# Designing a nanobody against an AsnC family regulator

The target is an AsnC family transcriptional regulator from Pseudoruegeria sp. SK021, possibly just one domain of the full protein.

Target sequence: MNCVFVQIRCVPGTTYKVADEITLRELHSELYSTSGNFDLLLKLYVPDGVDIGKFINDNLLDIKGIERTLTTLTFKAF

Starting nanobody, 118 residues: QVQLVESGGGLVQAGGSLRLSCAASGSSGKFFMYGWYRQAPGKQRDFLAVIYRNGFTYYADSVKGRFTISRDNAKNTAYLQMNSLKVEDTAVYYCAATIYGPYEQDYWGQGTQVTVSS

This is the structural model for those sequences.
């Protein structure tokens, strides 16, 4: 099981609509609005043996309002 | 201690169906997710399907439309319905489960053999 963080930049005015769609899809373990260069921070788990990029593309990136994402892989929780 | 036990494997003709079960014990229904994998002789273990506690599912392209994962949280059990079976589906099938929280751990079953004959 792989823990992954995705920072999401949204089209201005669409952040809550994007967050609602992520919530409806039930993809996240945690979802936050954030300040800075991105609008949302998403924590999700990806099964072992799955291409993480493909998983995110298949399940996240077709949501209207997403401009760009930055995915951070994790290796260990302390 | 968490244990996962697969059952429902066996011999089936091509085009047939099987339903696998994965019974989990040793945890009070705190499984965040169940997954199904398979391994044919001489090959790497392949991902097939996952189901999250909230009902979200994801499938490998090779089995999408033929296999369906489900779970019964009251029984701490996951299922894999396999339809339209092909000879290339012959493998040992493994269940995996993950517990949520600071003690996140992956658990694996011992496997159940599925053999698809022509």
């Amino acid at each position: 099981m792989n823990c992954v963080f995705v920072q999401i930049r949204c089209v201005p005015g669409t952040t809550y609509k994007v967050a609602d769609e992520i919530t409806l899809r039930e993809l996240h373990s945690e979802l936050y609005s954030t300040s800075g260069n991105f609008d949302l921070l998403l924590k999700l788990y990806v099964p072992d043996g799955v291409d993480i990029g493909k998983f995110i593309n298949d399940n996240l990136l077709d949501i209207k309002g997403i401009e760009r994402t930055l995915t951070t892989l994790t290796f260990k929780a302390f | 201690q968490v244990q996962l036990v697969e059952s429902g494997g066996g011999l089936v003709q091509a085009g047939g169906s099987l339903r696998l079960s994965c019974a989990a014990s040793g945890s009070s229904g705190k499984f965040f997710m169940y997954g199904w994998y398979r391994q044919a002789p001489g090959k790497q273990r392949d991902f097939l399907a996952v189901i999250y506690r909230n009902g979200f599912t994801y499938y490998a392209d090779s089995v999408k439309g033929r296999f369906t994962i489900s779970r019964d949280n009251a029984k701490n059990t996951a299922y894999l319905q396999m339809n339209s079976l092909k000879v290339e589906d012959t493998a040992v099938y493994y269940c995996a489960a993950t517990i949520y929280g600071p003690y996140e751990q992956d658990y694996w079953g011992q496997g159940t053999q599925v053999t698809v004959s022509s």

The site combines a strand surface (M1, C3, S29, K43, Y45), loops containing E26, L27, P47 and D48, and a helix bearing F55, D58 and N59. The nanobody's CDR1 and CDR3 lie over the strands, CDR2 reaches the helix and the E26 loop, and framework residues meet the P47 loop. Numbering runs sequentially along each chain, without an antibody scheme.

Every structure and binding change here is a computational prediction, not an experimental observation. Each design mutates the best one so far, called the template, and is compared with it. Mutations always refer to the nanobody.

## 1. Y58S

Y58S in CDR2 gives a predicted loss. The template's tyrosine rests against the target's V50, F55 and N59 and hydrogen bonds to its D58. Serine keeps a hydroxyl but probably lacks the reach and surface to do either job, and the model cannot place this nanobody reliably.

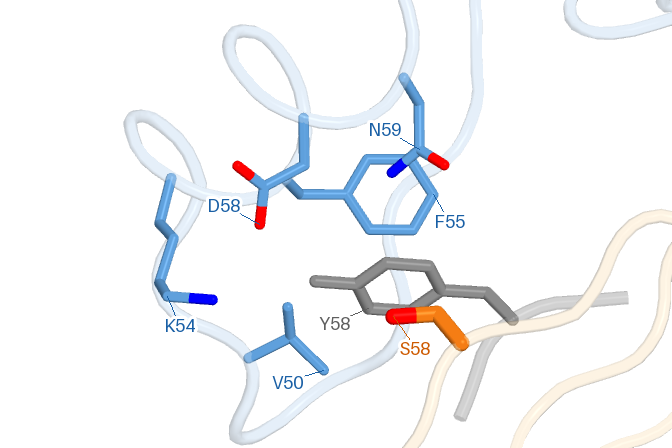
Y58S beside target V50, F55, D58 and N59, with the old side chain gray, the new one orange and target residues blue. In every panel, a dashed line is a polar contact in that particular model; only those that persist from model to model count as bonds in the text.

## 2. M33V

M33V in CDR1 also brings a predicted loss. The flexible methionine lies against the target's M1, which a short, branched valine may struggle to reach. The new binding mode is too uncertain to confirm that.

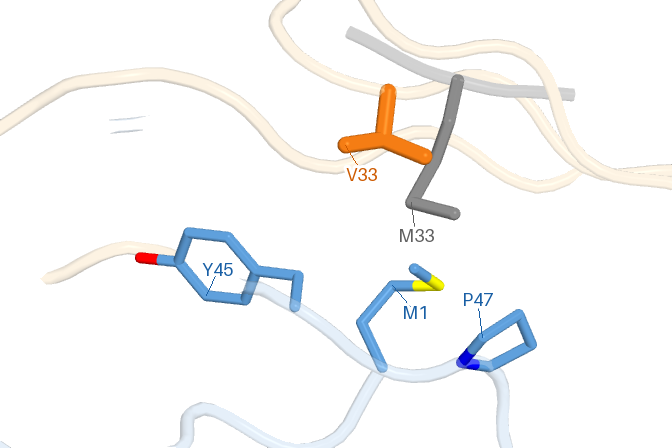
M33V with target M1, Y45 and P47.

## 3. F32S, Y58N and Y100F

Combining F32S, Y58N and Y100F produces a predicted loss. In the template, F32 of CDR1 touches target Y45, Y58 meets the helix, and Y100 of CDR3 touches target S29. Replacing aromatic rings with small polar groups plausibly costs packing, but without a dependable structure, no single mutation can be blamed.

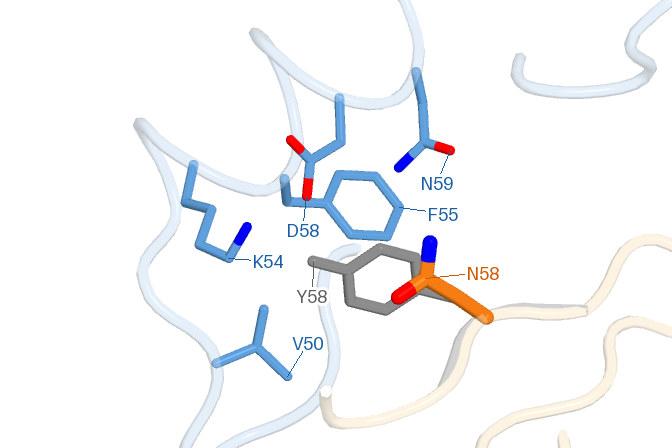
Y58N, laid onto the earlier design's pose, near target V50, F55, D58 and N59.

## 4. F56S

The result of F56S in CDR2 is a predicted loss. The phenylalanine sits against target L27, F55 and N59, while the serine version has no clear docking position. Those contacts alone cannot tell us whether the trouble is the missing ring or serine itself.

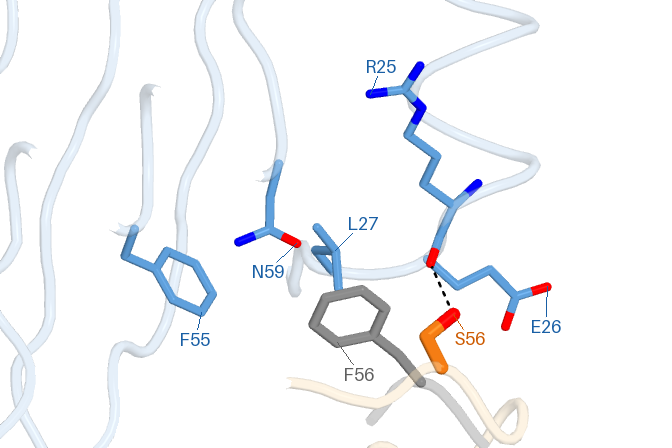
F56S with target E26, L27, F55 and N59.

## 5. F32W, Y58V and Y100Q

Together, F32W, Y58V and Y100Q cause a large predicted loss. They alter the side chains facing target Y45, the helix and S29, respectively, and the modelled complex becomes unreliable. Valine cannot reproduce the tyrosine's hydrogen bond to target D58, though this design cannot separate the three effects.

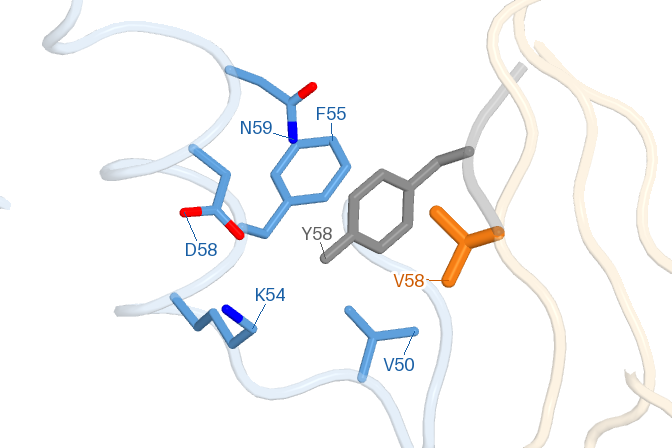
Y58V facing target V50, F55, D58 and N59.

## 6. F56W

F56W leaves predicted binding about the same. Tryptophan keeps contact with target F55 and N59, trades L27 for V50, and hydrogen bonds to D58. The nanobody's Y58 and Y100 find extra contacts, but its Y37 loses a hydrogen bond to the target's D48 backbone, and its F47 and N54 lose packing. These shifts appear to cancel, so the template stays.

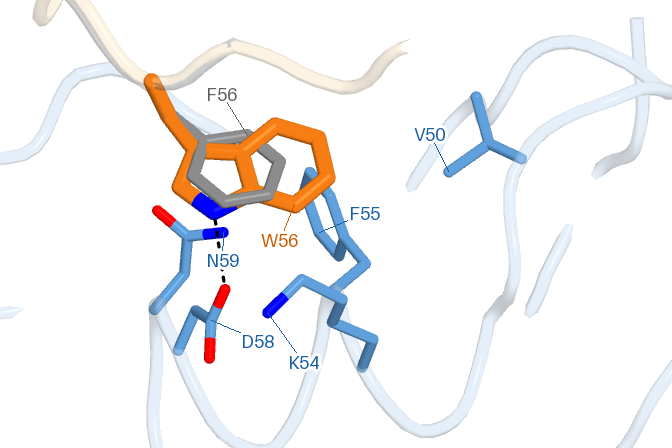
F56W near target V50, F55, D58 and N59, with the old binder laid onto the new pose.

## 7. F32W, N54M and Y100W

With F32W, N54M and Y100W, there is essentially no predicted change. The nanobody's W32 touches target H28 instead of Y45, and its W100 stays against S29. Methionine in CDR2 still touches target E26, although it gives up asparagine's hydrogen bond to that backbone. The larger side chains seem to fit without adding anything overall, and none is kept.

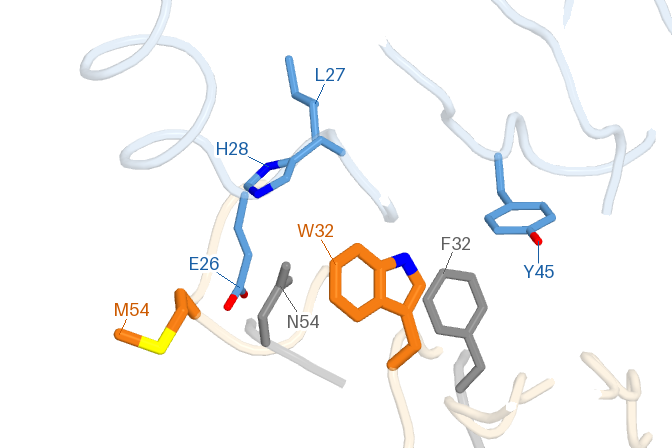
F32W and N54M with target E26, L27, H28 and Y45.

## 8. Y58V

On its own, Y58V gives a large predicted loss. Valine is hydrophobic, but has neither a broad ring to lay against target V50 and F55 nor a hydroxyl for D58, and no convincing complex emerges. This mutation could by itself account for the outcome of design 5.

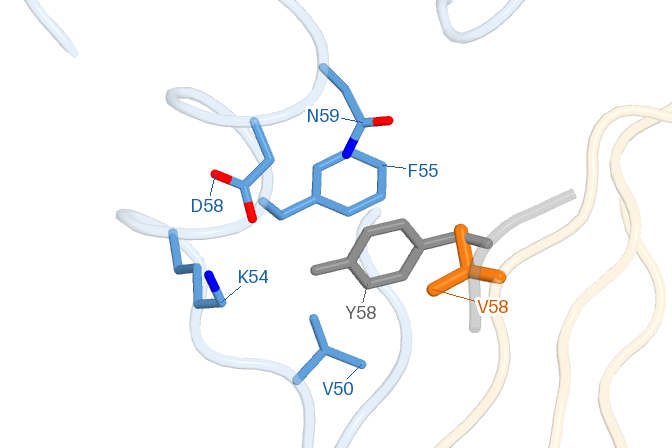
Y58V alone, beside target V50, F55, D58 and N59.

## 9. M33R, N54K and Y58L

A large predicted loss follows from M33R, N54K and Y58L. Arginine puts a charge where methionine touches target M1, lysine replaces the asparagine bonded to the target's E26 backbone, and leucine removes the hydroxyl serving target D58. Any of these could contribute, and the docking is too doubtful to distinguish them.

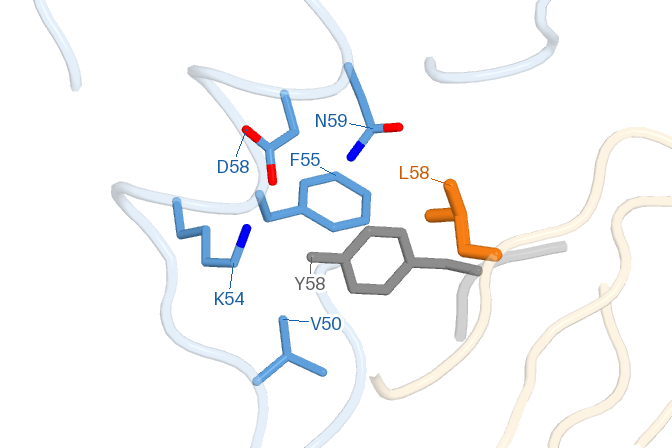
Y58L next to target V50, F55, D58 and N59.

## 10. Y58R

Y58R comes out as a large predicted loss. Arginine could in principle pair with the target's acidic D58, yet the model finds no trustworthy arrangement. The tyrosine also covers target V50 and F55, a nonpolar patch that probably suits a ring better than a flexible, charged chain.

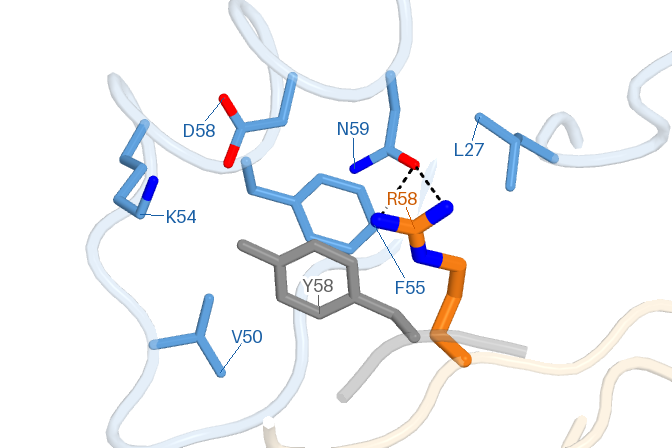
Y58R among target L27, V50, K54, F55, D58 and N59.

## 11. F56G

F56G yields a large predicted gain. The ring's contacts with target L27, F55 and N59 disappear, and the glycine backbone hydrogen bonds directly to the backbone of target E26. Meanwhile, the nanobody's Y52 settles against L27 and its Y58 against D58.

Glycine may let CDR2 approach more closely or adopt a shape that other residues resist. That would explain why serine, though small, does not have the same effect. This design becomes the template.

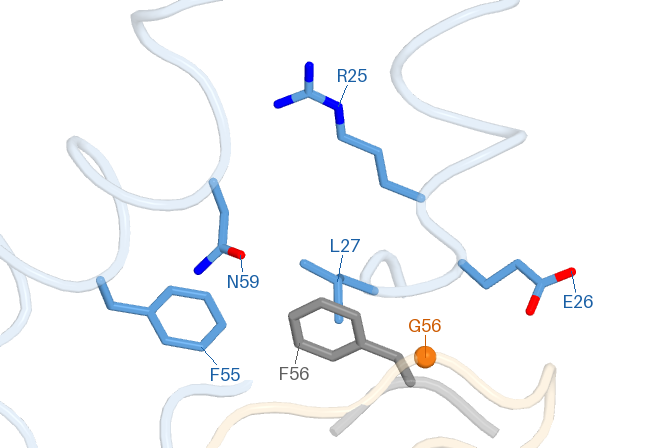
F56G with target R25, E26, L27, F55 and N59.

## 12. Y100D, E104R and D106E

Three CDR3 mutations, Y100D, E104R and D106E, deliver a predicted gain. In the current template, Y100 has no lasting hold on the target. Aspartate there forms a salt bridge with target K43 and hydrogen bonds to S29 and Y45, despite the like charge of nearby E30.

The nanobody's R104 gives up glutamate's hydrogen bond to target Y45, but lies against C3 and Y45 and bonds to T74. Its E106 loses aspartate's bond to the target's M1 backbone and remains near the acidic D48. Elsewhere, the nanobody's F32 adds contact with target H28 and S29, while its Y37 releases the D48 backbone.

The new polar network is a plausible source of the gain, but no mutation is isolated. All three enter the template.

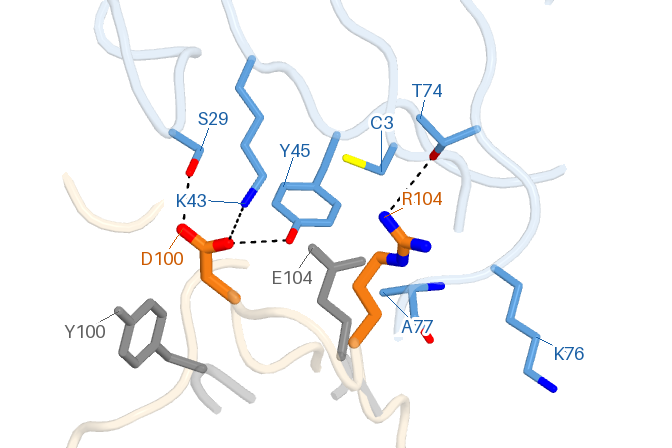
E104R and Y100D with target C3, S29, K43, Y45 and T74.

## 13. G56M

G56M leads to a large predicted loss. The glycine it replaces bonds backbone to backbone with target E26, and with methionine the nanobody's placement becomes uncertain. A side chain here probably obstructs that close approach or changes the shape of the loop.

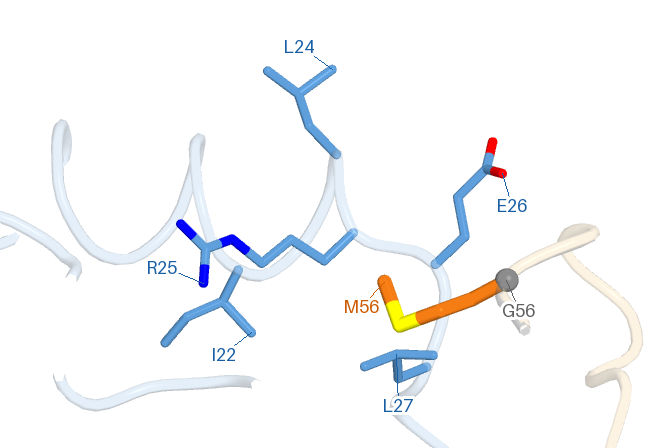
G56M, laid onto the earlier design's pose, near target R25, E26 and L27.

## 14. N54V, D100S and P102V

The combination of N54V, D100S and P102V registers a large predicted loss. The nanobody's V54 still touches target E26, and its V102 loses only proline's glancing contact with A77. Its S100, however, keeps none of aspartate's links to target S29, K43 and Y45.

The nanobody's F32, Y52 and R104 also shed packing, although its Y37 regains the bond to target D48. Losing the aspartate network is the likeliest cause, but the other mutations may share responsibility.

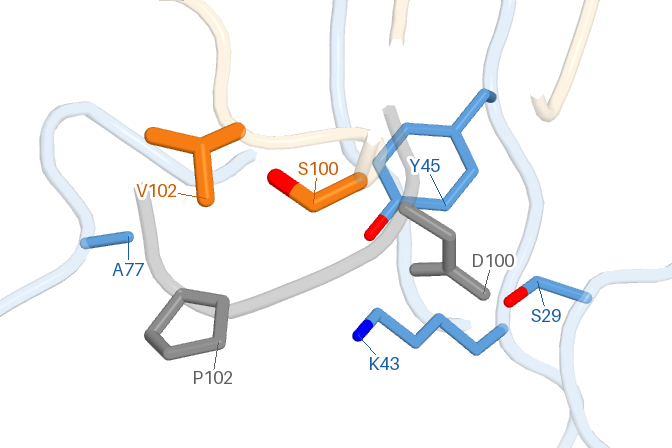
D100S and P102V with target S29, K43, Y45 and A77.

## 15. T98L

T98L in CDR3 earns a predicted gain. Threonine only grazes target M1, whereas leucine nestles against both M1 and Y45, apparently filling spare room between nonpolar surfaces. The nanobody's Y37 and E106 form hydrogen bonds to the target backbone at D48 and M1, respectively, while its G101 loses one to Y45. L98 joins the template.

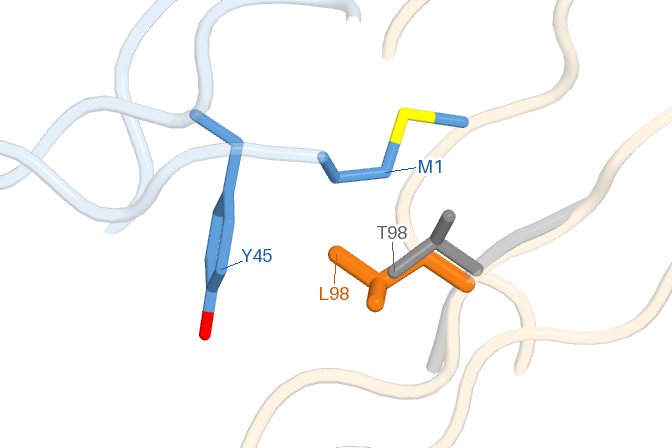
T98L beside target M1 and Y45.

## 16. F32N, Y58L and L98K

F32N, Y58L and L98K give a large predicted loss. They remove the ring lying on target H28, S29 and Y45, take the tyrosine from the helix, and put a charge where leucine meets target M1 and Y45. Each plausibly disrupts packing, but with no reliable complex their shares are unknown. The template stays.

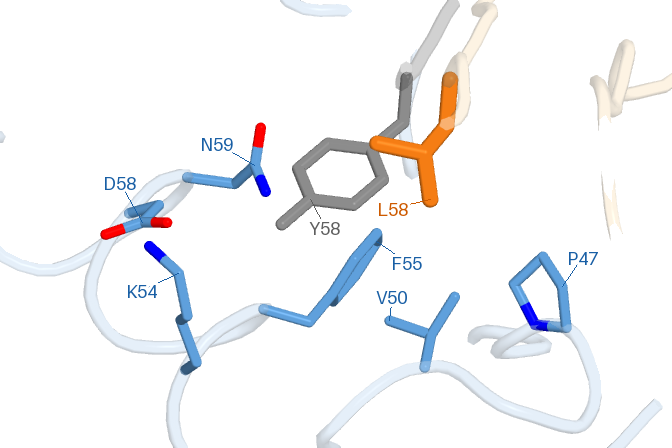
Y58L near target P47, V50, F55, D58 and N59.

## The overall best design

Design 15 is the best, carrying F56G, T98L, Y100D, E104R and D106E. It shows a large predicted gain over the starting nanobody, and its interface is modelled with confidence.

Final sequence: QVQLVESGGGLVQAGGSLRLSCAASGSSGKFFMYGWYRQAPGKQRDFLAVIYRNGGTYYADSVKGRFTISRDNAKNTAYLQMNSLKVEDTAVYYCAALIDGPYRQEYWGQGTQVTVSS

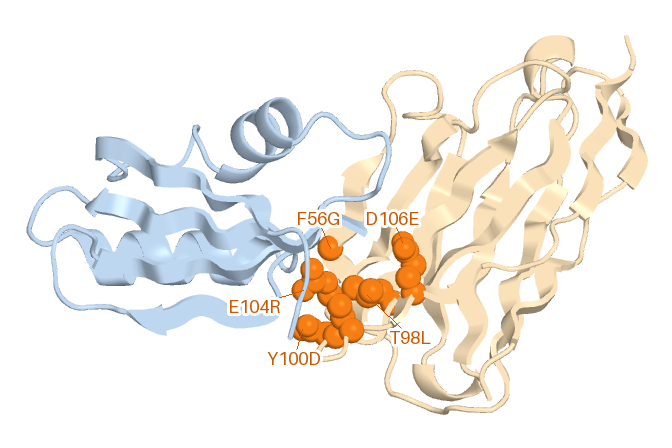
The whole final complex, with the target pale blue, the nanobody pale orange and side chains that differ from the start as orange spheres.

## What this target wants from a binder

In CDR2, the predictions favor tyrosine at position 58, with a ring for target V50 and F55 and a hydroxyl for D58. Every design that replaces it shows a predicted loss. At position 56 they favor glycine, whose backbone meets target E26, over serine, methionine or an aromatic residue. The nanobody's Y52 supports this region by touching target L27, Y45 and F55.

Around target M1 and Y45, the predictions favor nonpolar side chains with enough reach: methionine rather than valine at nanobody position 33, and leucine at 98. The nanobody's F32 also covers Y45, and its framework F47 covers target P47 and V50.

Toward target K43 and S29, they favor aspartate at nanobody position 100, accompanied by R104 and E106, although that evidence comes only from combined mutations. The changes to avoid are replacing the nanobody's Y58, restoring a side chain at 56, shortening M33 and, less certainly, removing the acid at 100 or placing charges against target M1.